Client: The target is a LytTR family DNA-binding domain-containing protein from the Azotobacter group, possibly just one domain: MTRTTITALVRGKTVELPVDQVIYFKADCKYTAAVHQGGELILDETLKSLEADLSGRFLRIHRSTLVPLDRLVSISRDKNGSEYLLTLAGAPKPLPISRRKISQVRQAIAKRRSAA

The starting nanobody, numbered sequentially like the target, is: QVQLQESGGGLVQPGGSLRLSCSASGSISDIALLGWYRQALGKQRELVANISNKGYIAYIDSVKGRFTISRDNAKNMVYLQMNSLKPEDTAVYFCNAKLPTGGIDDTTNQYWGQGTQVTVSS

Here is the predicted structure of the unmutated complex.
Amino acid sequence: MTRTTITALVRGKTVELPVDQVIYFKADCKYTAAVHQGGELILDETLKSLEADLSGRFLRIHRSTLVPLDRLVSISRDKNGSEYLLTLAGAPKPLPISRRKISQVRQAIAKRRSAA
Amino acid sequence: QVQLQESGGGLVQPGGSLRLSCSASGSISDIALLGWYRQALGKQRELVANISNKGYIAYIDSVKGRFTISRDNAKNMVYLQMNSLKPEDTAVYFCNAKLPTGGIDDTTNQYWGQGTQVTVSS
């Protein structure tokens, strides 16, 4: 079964967000959030759990970041050449890619180009 | 491979409106990301808005609610409707097209227009 919604409790009420509306998931030391057009939805789930549930649709690009495959556009380096940045459709700022993930991200983008 | 040409710039008073158009020399239906950037005198070029081939849209915070990006794949056009213009919106506006690329810093699948000047002053 393919998961289609993200569920969270907000002030004691269940909130559902469709997976296709998620721009990306992010995490810090305290919580995980789904980023969407309306803001951030705080989740009780971990990025590890989300990565497993959404396998084949999302890609882990950083220990703190999980992005949808269908929004990948391009990779650049920052001004000093020390950090890799992902251009993601629907996100106004590029997102960091961890060095060990670069090859997987490049291959995922290349698969999008071959469909054309 | 794709040529982009902007039009619709000009001089306008604060609070006024302009509609920028970007004409593409070929089909834009499969271009992953179409967008508008601007460059004010003495500043770096910055994103204003972009729109993906699946309709995903992003705006920078300073233009949200005032600017609307759209695309017309049948006419190979990208538009930026700019309302409630402010002096700080004064810049050269550039149309940009990006195809997906796995190459790092690969600009061979990125295309720019020549730019159109927008001046907002009383």
């Amino acid at each position: 079964m393919t998961r289609t919604t993200i569920t969270a409790l907000v002030r004691g009420k269940t909130v559902e967000l469709p997976v296709d509306q998620v721009i990306y998931f992010k995490a810090d030391c305290k919580y995980t959030a789904a980023v969407h057009q309306g803001g951030e939805l705080i989740l009780d789930e971990t990025l590890k759990s989300l990565e497993a549930d959404l396998s084949g649709r999302f890609l882990r690009i950083h220990r703190s970041t999980l992005v949808p495959l269908d929004r990948l556009v391009s990779i650049s380096r920052d001004k000093n050449g020390s950090e890799y940045l992902l251009t993601l459709a629907g996100a106004p700022k590029p997102l960091p890619i961890s060095r060990r993930k670069i090859s997987q991200v490049r291959q995922a983008i290349a698969k999008r180009r071959s469909a054309a | 491979q794709v040529q982009l040409q902007e039009s619709g710039g000009g001089l306008v008073q604060p609070g006024g409106s302009l509609r920028l158009s970007c004409s593409a020399s070929g089909s834009i239906s499969d271009i992953a990301l179409l967008g508008w950037y601007r460059q004010a005198l003495g500043k770096q070029r910055e994103l204003v808005a972009n729109i993906s081939n699946k309709g995903y849209i992003a705006y920078i915070d300073s233009v949200k609610g005032r600017f609307t990006i759209s695309r017309d794949n049948a006419k190979n056009m990208v538009y930026l409707q700019m309302n409630s213009l402010k002096p700080e919106d004064t810049a050269v506006y550039f149309c940009n097209a990006k195809l997906p690329t796995g190459g790092i810093d690969d600009t061979t699948n990125q295309y720019w227009g020549q730019g159109t000047q927008v001046t907002v002053s009383s």

Where does it sit?

Consultant: Across the target's strand from V73 to R77, neighboring Y84, loops bearing D70, R71 and A89 to P92, and a helix presenting R106, R112 and R113. Every structure here, and every gain, loss or tie, is computed rather than measured. Mutated residues are the nanobody's; their partners are the target's.

Client: We begin with N53G+Y56S+I104A+D105R. In CDR2, N53 grazes R112, while Y56 hydrogen-bonds to D70 and meets R71 and A89. In CDR3, I104 rests against I75, R77, Y84 and R106, and D105 pairs with I75's backbone and salt-bridges R77. Stronger or weaker?

Consultant: Much weaker, by prediction, with no reliable pose. Lost packing and a positive charge facing R77 are plausible causes, but inseparable here.

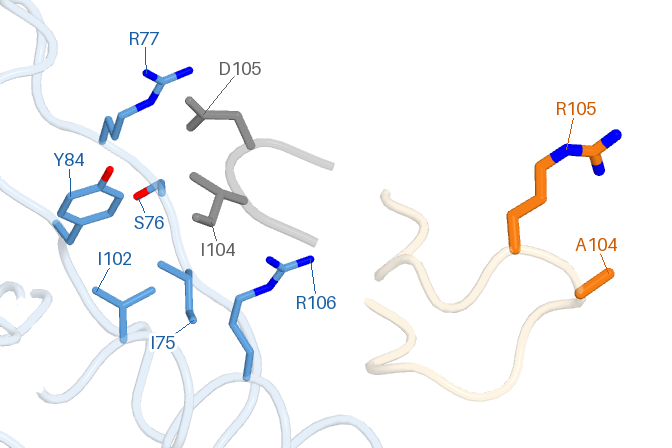
I104A and D105R overlaid on the earlier pose near I75, R77 and Y84, with old side chains gray, new ones orange and target residues blue. Throughout, dashed lines are the polar contacts of just the one model drawn; the text follows the consensus of the predictions, so the two can differ.

Client: G103 in CDR3 brushes I75 and R106. Is G103Q likely to reinforce the interaction?

Consultant: No, it is likely unchanged. Glutamine only brushes the same pair, so we keep glycine.

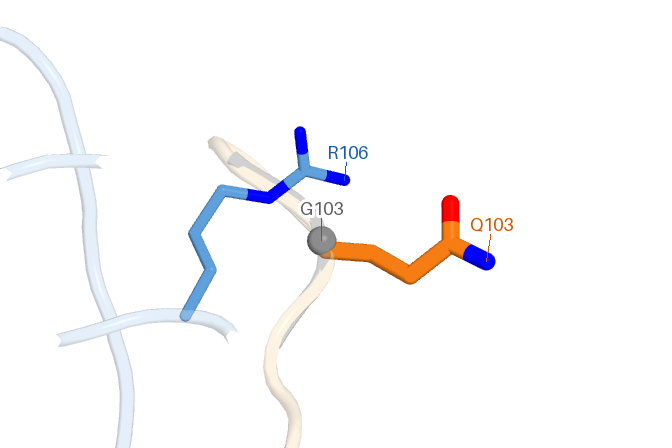
G103Q beside the target's R106.

Client: T101 forms a backbone hydrogen bond with V73. Does T101S reduce binding?

Consultant: No, predicted binding increases, making this the working design. Serine keeps that bond, and the nanobody's N109 replaces its P100 in hydrogen-bonding to R113. Dropping the methyl may let the loop resettle.

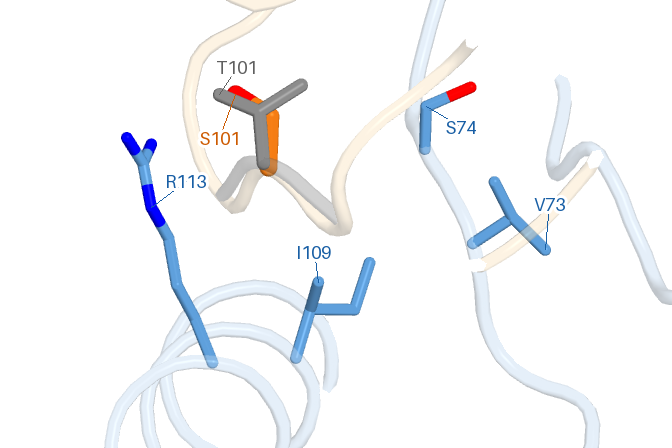
T101S with the target's V73, S74, I109 and R113.

Client: Judge K54R+I57T+P100Y. K54 salt-bridges D70, I57's backbone bonds to Q37, and P100 skims V73, I109, R112 and R113. Does binding drop?

Consultant: No, it climbs in the prediction, and all three carry forward. The D70 and Q37 links persist, though R54 nears positively charged R112. Y100 lies against R112 and R113, and the nanobody's S101 takes over from D105 in pairing with I75. An aromatic ring suits arginine's flat face, which may help, but its share isn't isolated.

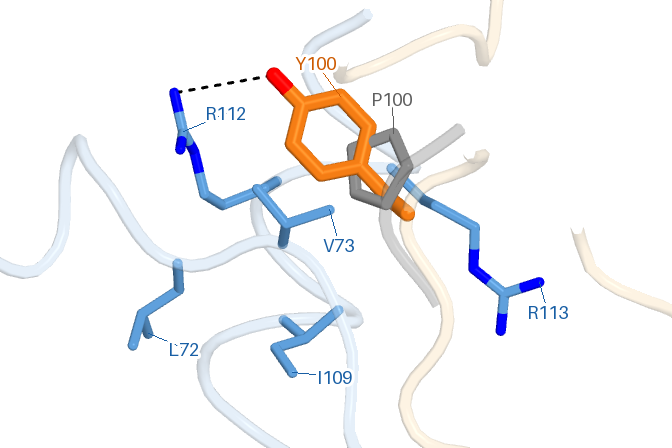
P100Y among the target's V73, R112 and R113.

Client: In CDR1, D30 touches R113 and L33 covers V73 and A89. In CDR3, K98 grazes T87 and G102's backbone bonds to R106. Does D30P+L33Y+K98Y+G102V strengthen or weaken the complex?

Consultant: It is predicted to weaken it greatly. Y33 adds hydrogen bonds to the backbone from L88 to G90, V102 reaches the helix and P30 meets A116. But Y98 finds no stable partner, and the nanobody's A58 leaves A91 and P92. Perhaps the added bulk displaces CDR2.

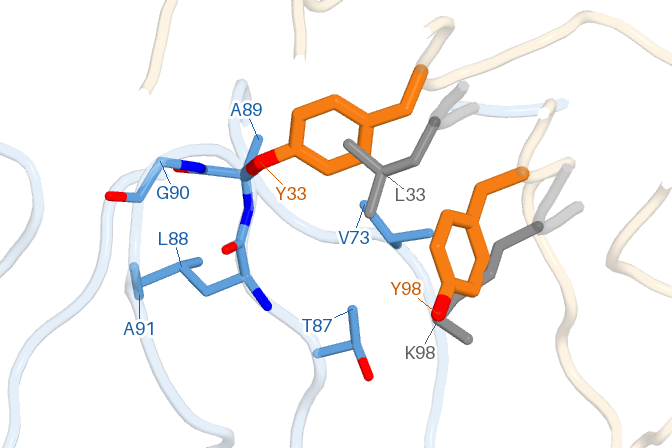
L33Y and K98Y near the target's V73 and T87 to A91.

Client: K98 only grazes T87. Would K98R reinforce the interaction?

Consultant: It is likely left as is. Arginine lies against V73 and T87 and hydrogen-bonds to S74, yet these contacts bring no evident gain. Lysine stays.

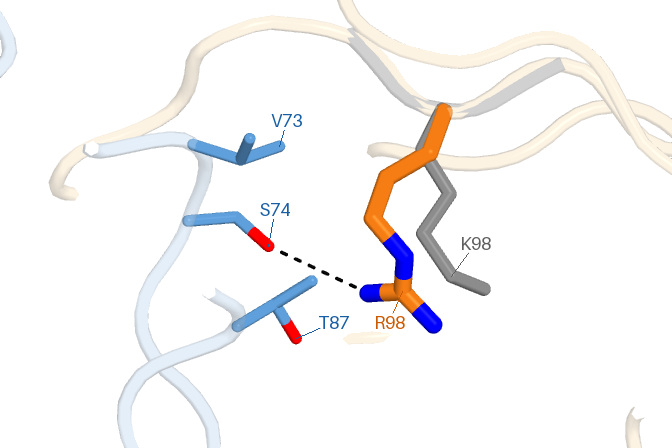
K98R with the target's V73, S74 and T87.

Client: Take Y56W+K98R+L99Y+I104V. Y56 bonds to D70 and meets R71 and A89, K98 grazes T87, L99 skims V73 and S74, and I104 contacts R77, Y84 and R106. Is binding reduced?

Consultant: No, modelled binding increases, and this becomes the working design. W56 lies against D70 and R71 without the hydrogen bond, R98 reaches V73 and S74, Y99 merely skims V73, and V104 keeps R77 and Y84. The nanobody's Y100 adds L72 and V73, and D105 reclaims I75 from S101. K98R alone is neutral, so the other mutations or the combination presumably matter.

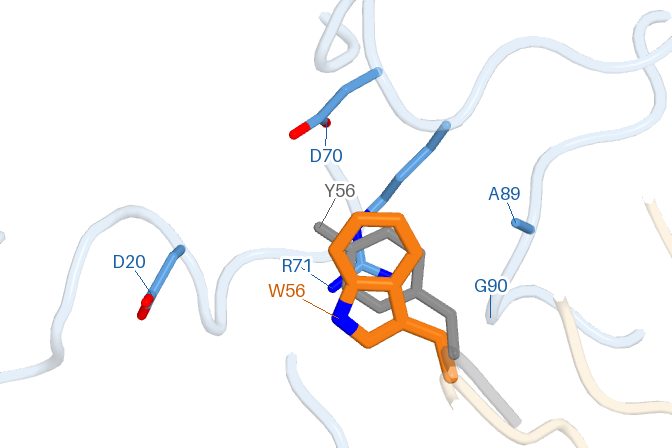
Y56W near the target's D70, R71 and A89.

Client: Judge R54Q+A58G+Y59V+D105Q. R54 now just brushes D70, A58 nestles against G90 to P92, Y59 grazes P92, and D105 holds I75 to R77. Does binding fall?

Consultant: Yes, predicted binding falls sharply. Q54 bonds to R112, but G58 makes only glancing contact, and V59 and Q105 make nothing lasting. Loosening both the loop and strand contacts may explain it.

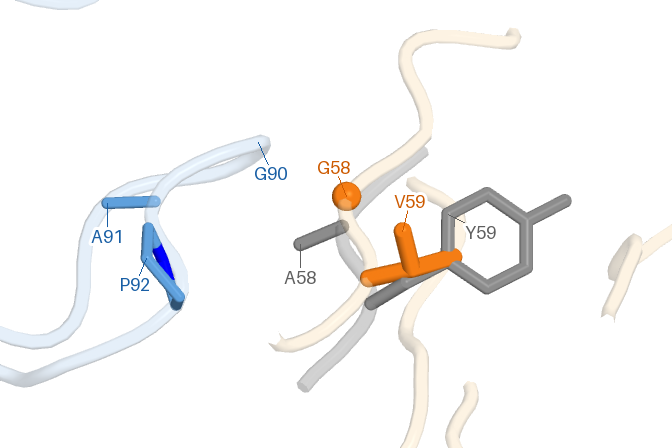
A58G and Y59V by the target's G90, A91 and P92.

Client: L33 covers V73 and A89, R54 brushes D70, and G103 skims I75 and R106. Is the complex stronger or weaker with L33W+R54S+G103S?

Consultant: Far weaker in the model, with no dependable placement. Tryptophan may crowd leucine's space, though the serines could contribute.

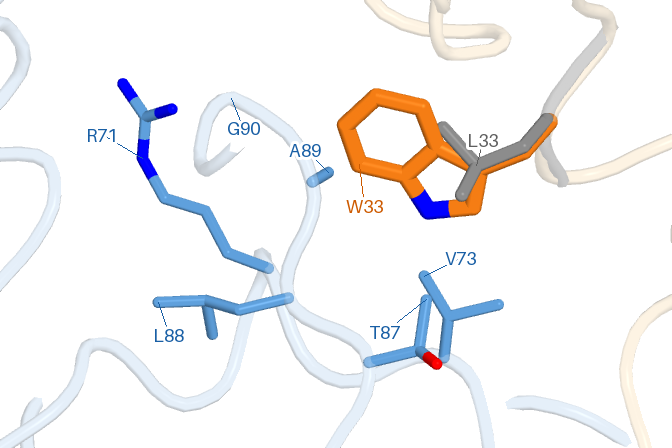
L33W overlaid on the earlier pose near the target's V73 and A89.

Client: Y100 contacts L72, V73, R112 and R113, and hydrogen-bonds to R112. Should Y100R reinforce the interaction?

Consultant: No, it likely undermines it. Arginine bonds to L72's backbone and retains V73 and R113, but loses R112. A positive charge probably suits this arginine-rich helix less than the ring does.

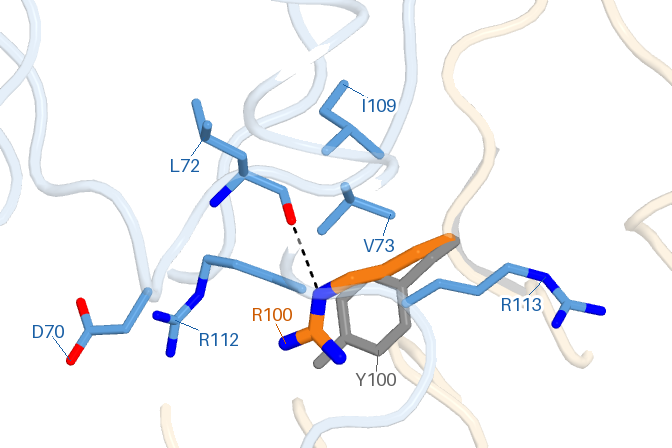
Y100R among the target's L72, V73, R112 and R113.

Client: R54 brushes D70, R98 holds V73 and S74, and Y100 spans from L72 and V73 to the helix. Does R54Y+R98Y+Y100Q reduce binding?

Consultant: Yes, heavily, by prediction, and no trustworthy pose emerges. Losing the ring at 100 may contribute, but the causes can't be separated.

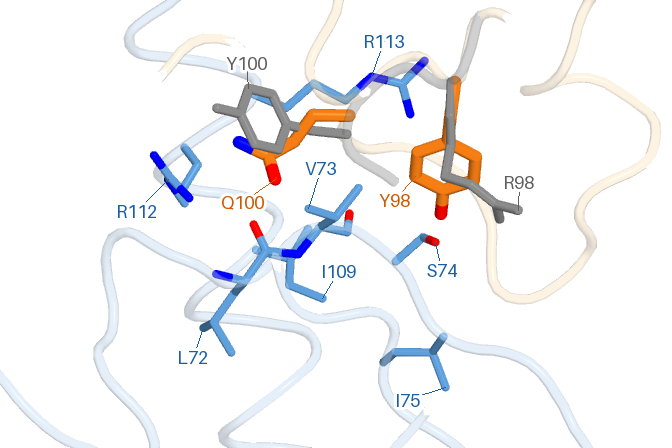
Y100Q and R98Y overlaid on the earlier pose near the target's V73, S74 and R113.

Client: Judge T57S+Y100L+S101K+G103F. T57 grazes Q37 and G90, Y100 has that same span, S101 pairs with V73, and G103 skims I75 and R106. Does binding drop?

Consultant: Yes, computed binding drops steeply. S57 bonds to Q37, L100 still reaches both arginines, K101 keeps the backbone pairing, and F103 settles against I75, Y84 and R106. However, the nanobody's L33 loses V73, and D105 loses I75 and S76. The bulkier residues may shift CDR3 along the strand.

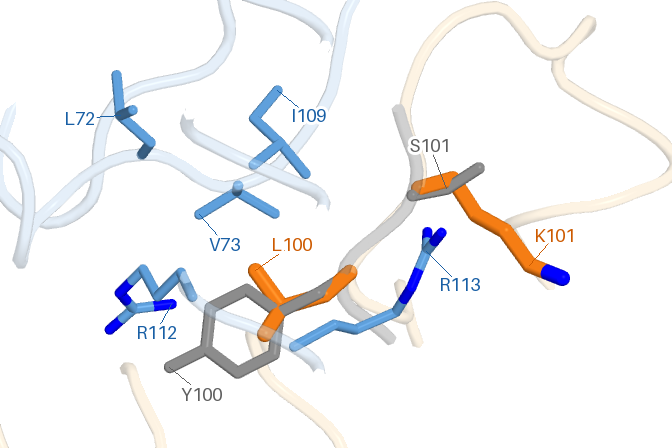
Y100L and S101K near the target's V73, I109 and R113.

Client: R98 holds V73 and S74, Y100 reaches the helix, and the nanobody's N109 brushes S74. Does R98I+Y100S+N109Q strengthen or weaken things?

Consultant: The predicted complex weakens. I98 only skims the strand and Q109 has no lasting partner. S100 makes hydrogen bonds to V73 and R113, which probably can't replace the ring's broad contact.

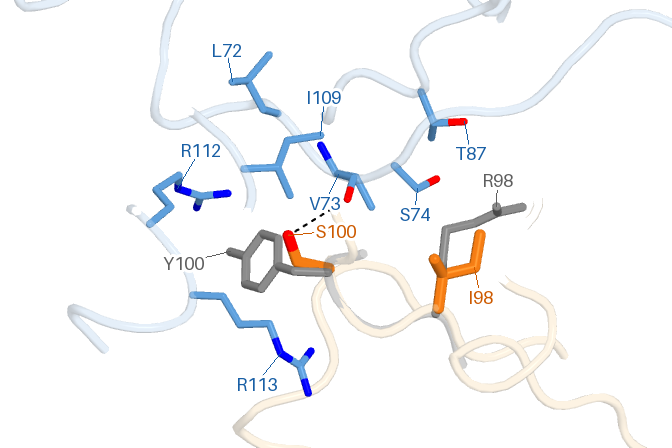
Y100S and R98I near the target's V73, S74, R112 and R113.

Client: L33 covers V73 and A89. Is L33R likely to reinforce the interaction?

Consultant: No, it likely undermines it severely, leaving no credible pose. A long, charged side chain seems ill suited to this small nonpolar patch.

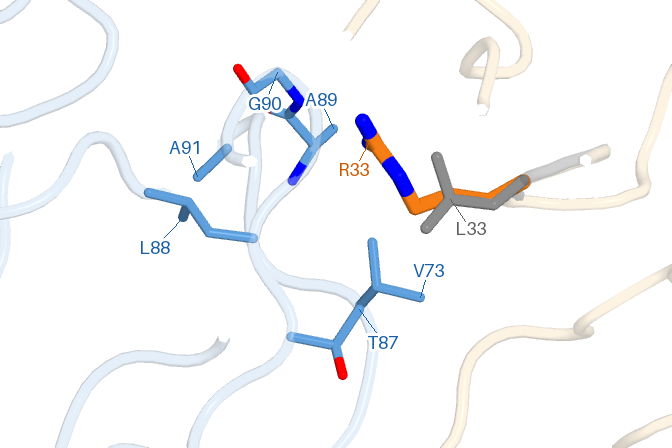
L33R overlaid on the earlier pose near the target's V73 and A89.

Client: For that same leucine on V73 and A89, does L33Y reduce binding?

Consultant: Yes, greatly, as modelled, again without a reliable pose. Since this mutation is uncharged and made alone, size or shape appears to matter too.

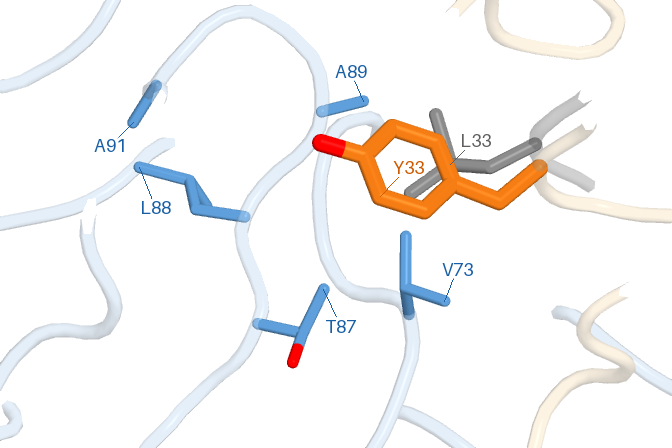
L33Y near the target's V73, T87 and A89.

Client: Judge W56P+S101K+D105T. W56 rests on D70 and R71, S101 pairs with V73, and D105 holds I75 to R77. Does binding drop?

Consultant: Yes, predicted binding plunges, and the placement is uncertain. Three contact points change together, so none can take the blame alone.

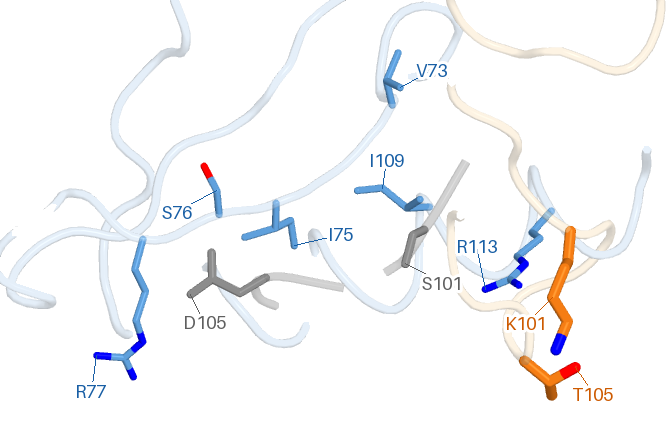
D105T and S101K overlaid on the earlier pose near the target's V73 to R77.

Client: Which design comes out best?

Consultant: The working design from round seven, carrying K54R+Y56W+I57T+K98R+L99Y+P100Y+T101S+I104V. Its predicted binding is far better than the start's, with a confidently modelled interface: QVQLQESGGGLVQPGGSLRLSCSASGSISDIALLGWYRQALGKQRELVANISNRGWTAYIDSVKGRFTISRDNAKNMVYLQMNSLKPEDTAVYFCNARYYSGGVDDTTNQYWGQGTQVTVSS

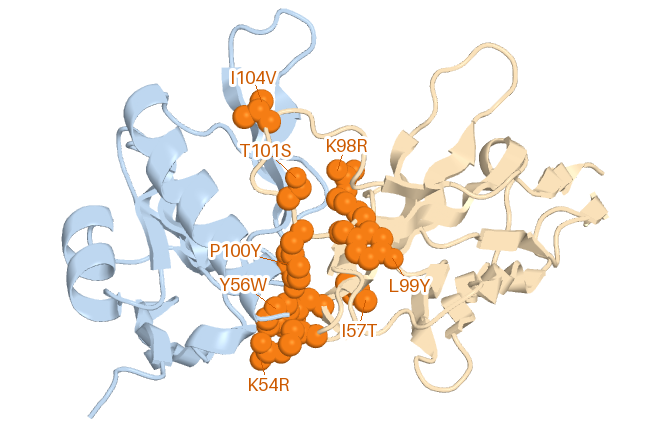
The whole final complex, target pale blue and nanobody pale orange, with side chains changed from the start as orange spheres.

Client: What does this target want from a binder?

Consultant: The predictions favor a CDR3 running along the target's strand, with S101 and D105 pairing with the backbone of V73 and I75, and G102 bonding to R106. Single mutations support leucine at 33 on V73 and A89, tyrosine over arginine at 100 against R112 and R113, and serine over threonine at 101.

Less directly, they favor an aromatic at 56 beside D70 and R71, alanine at 58 against G90 to P92, a branched nonpolar residue at 104 by R77 and Y84, and aspartate at 105. Position 98 accepts lysine or arginine.

They argue against bulk or charge at 33, positive charge at 100, and trusting extra contacts that cost existing ones.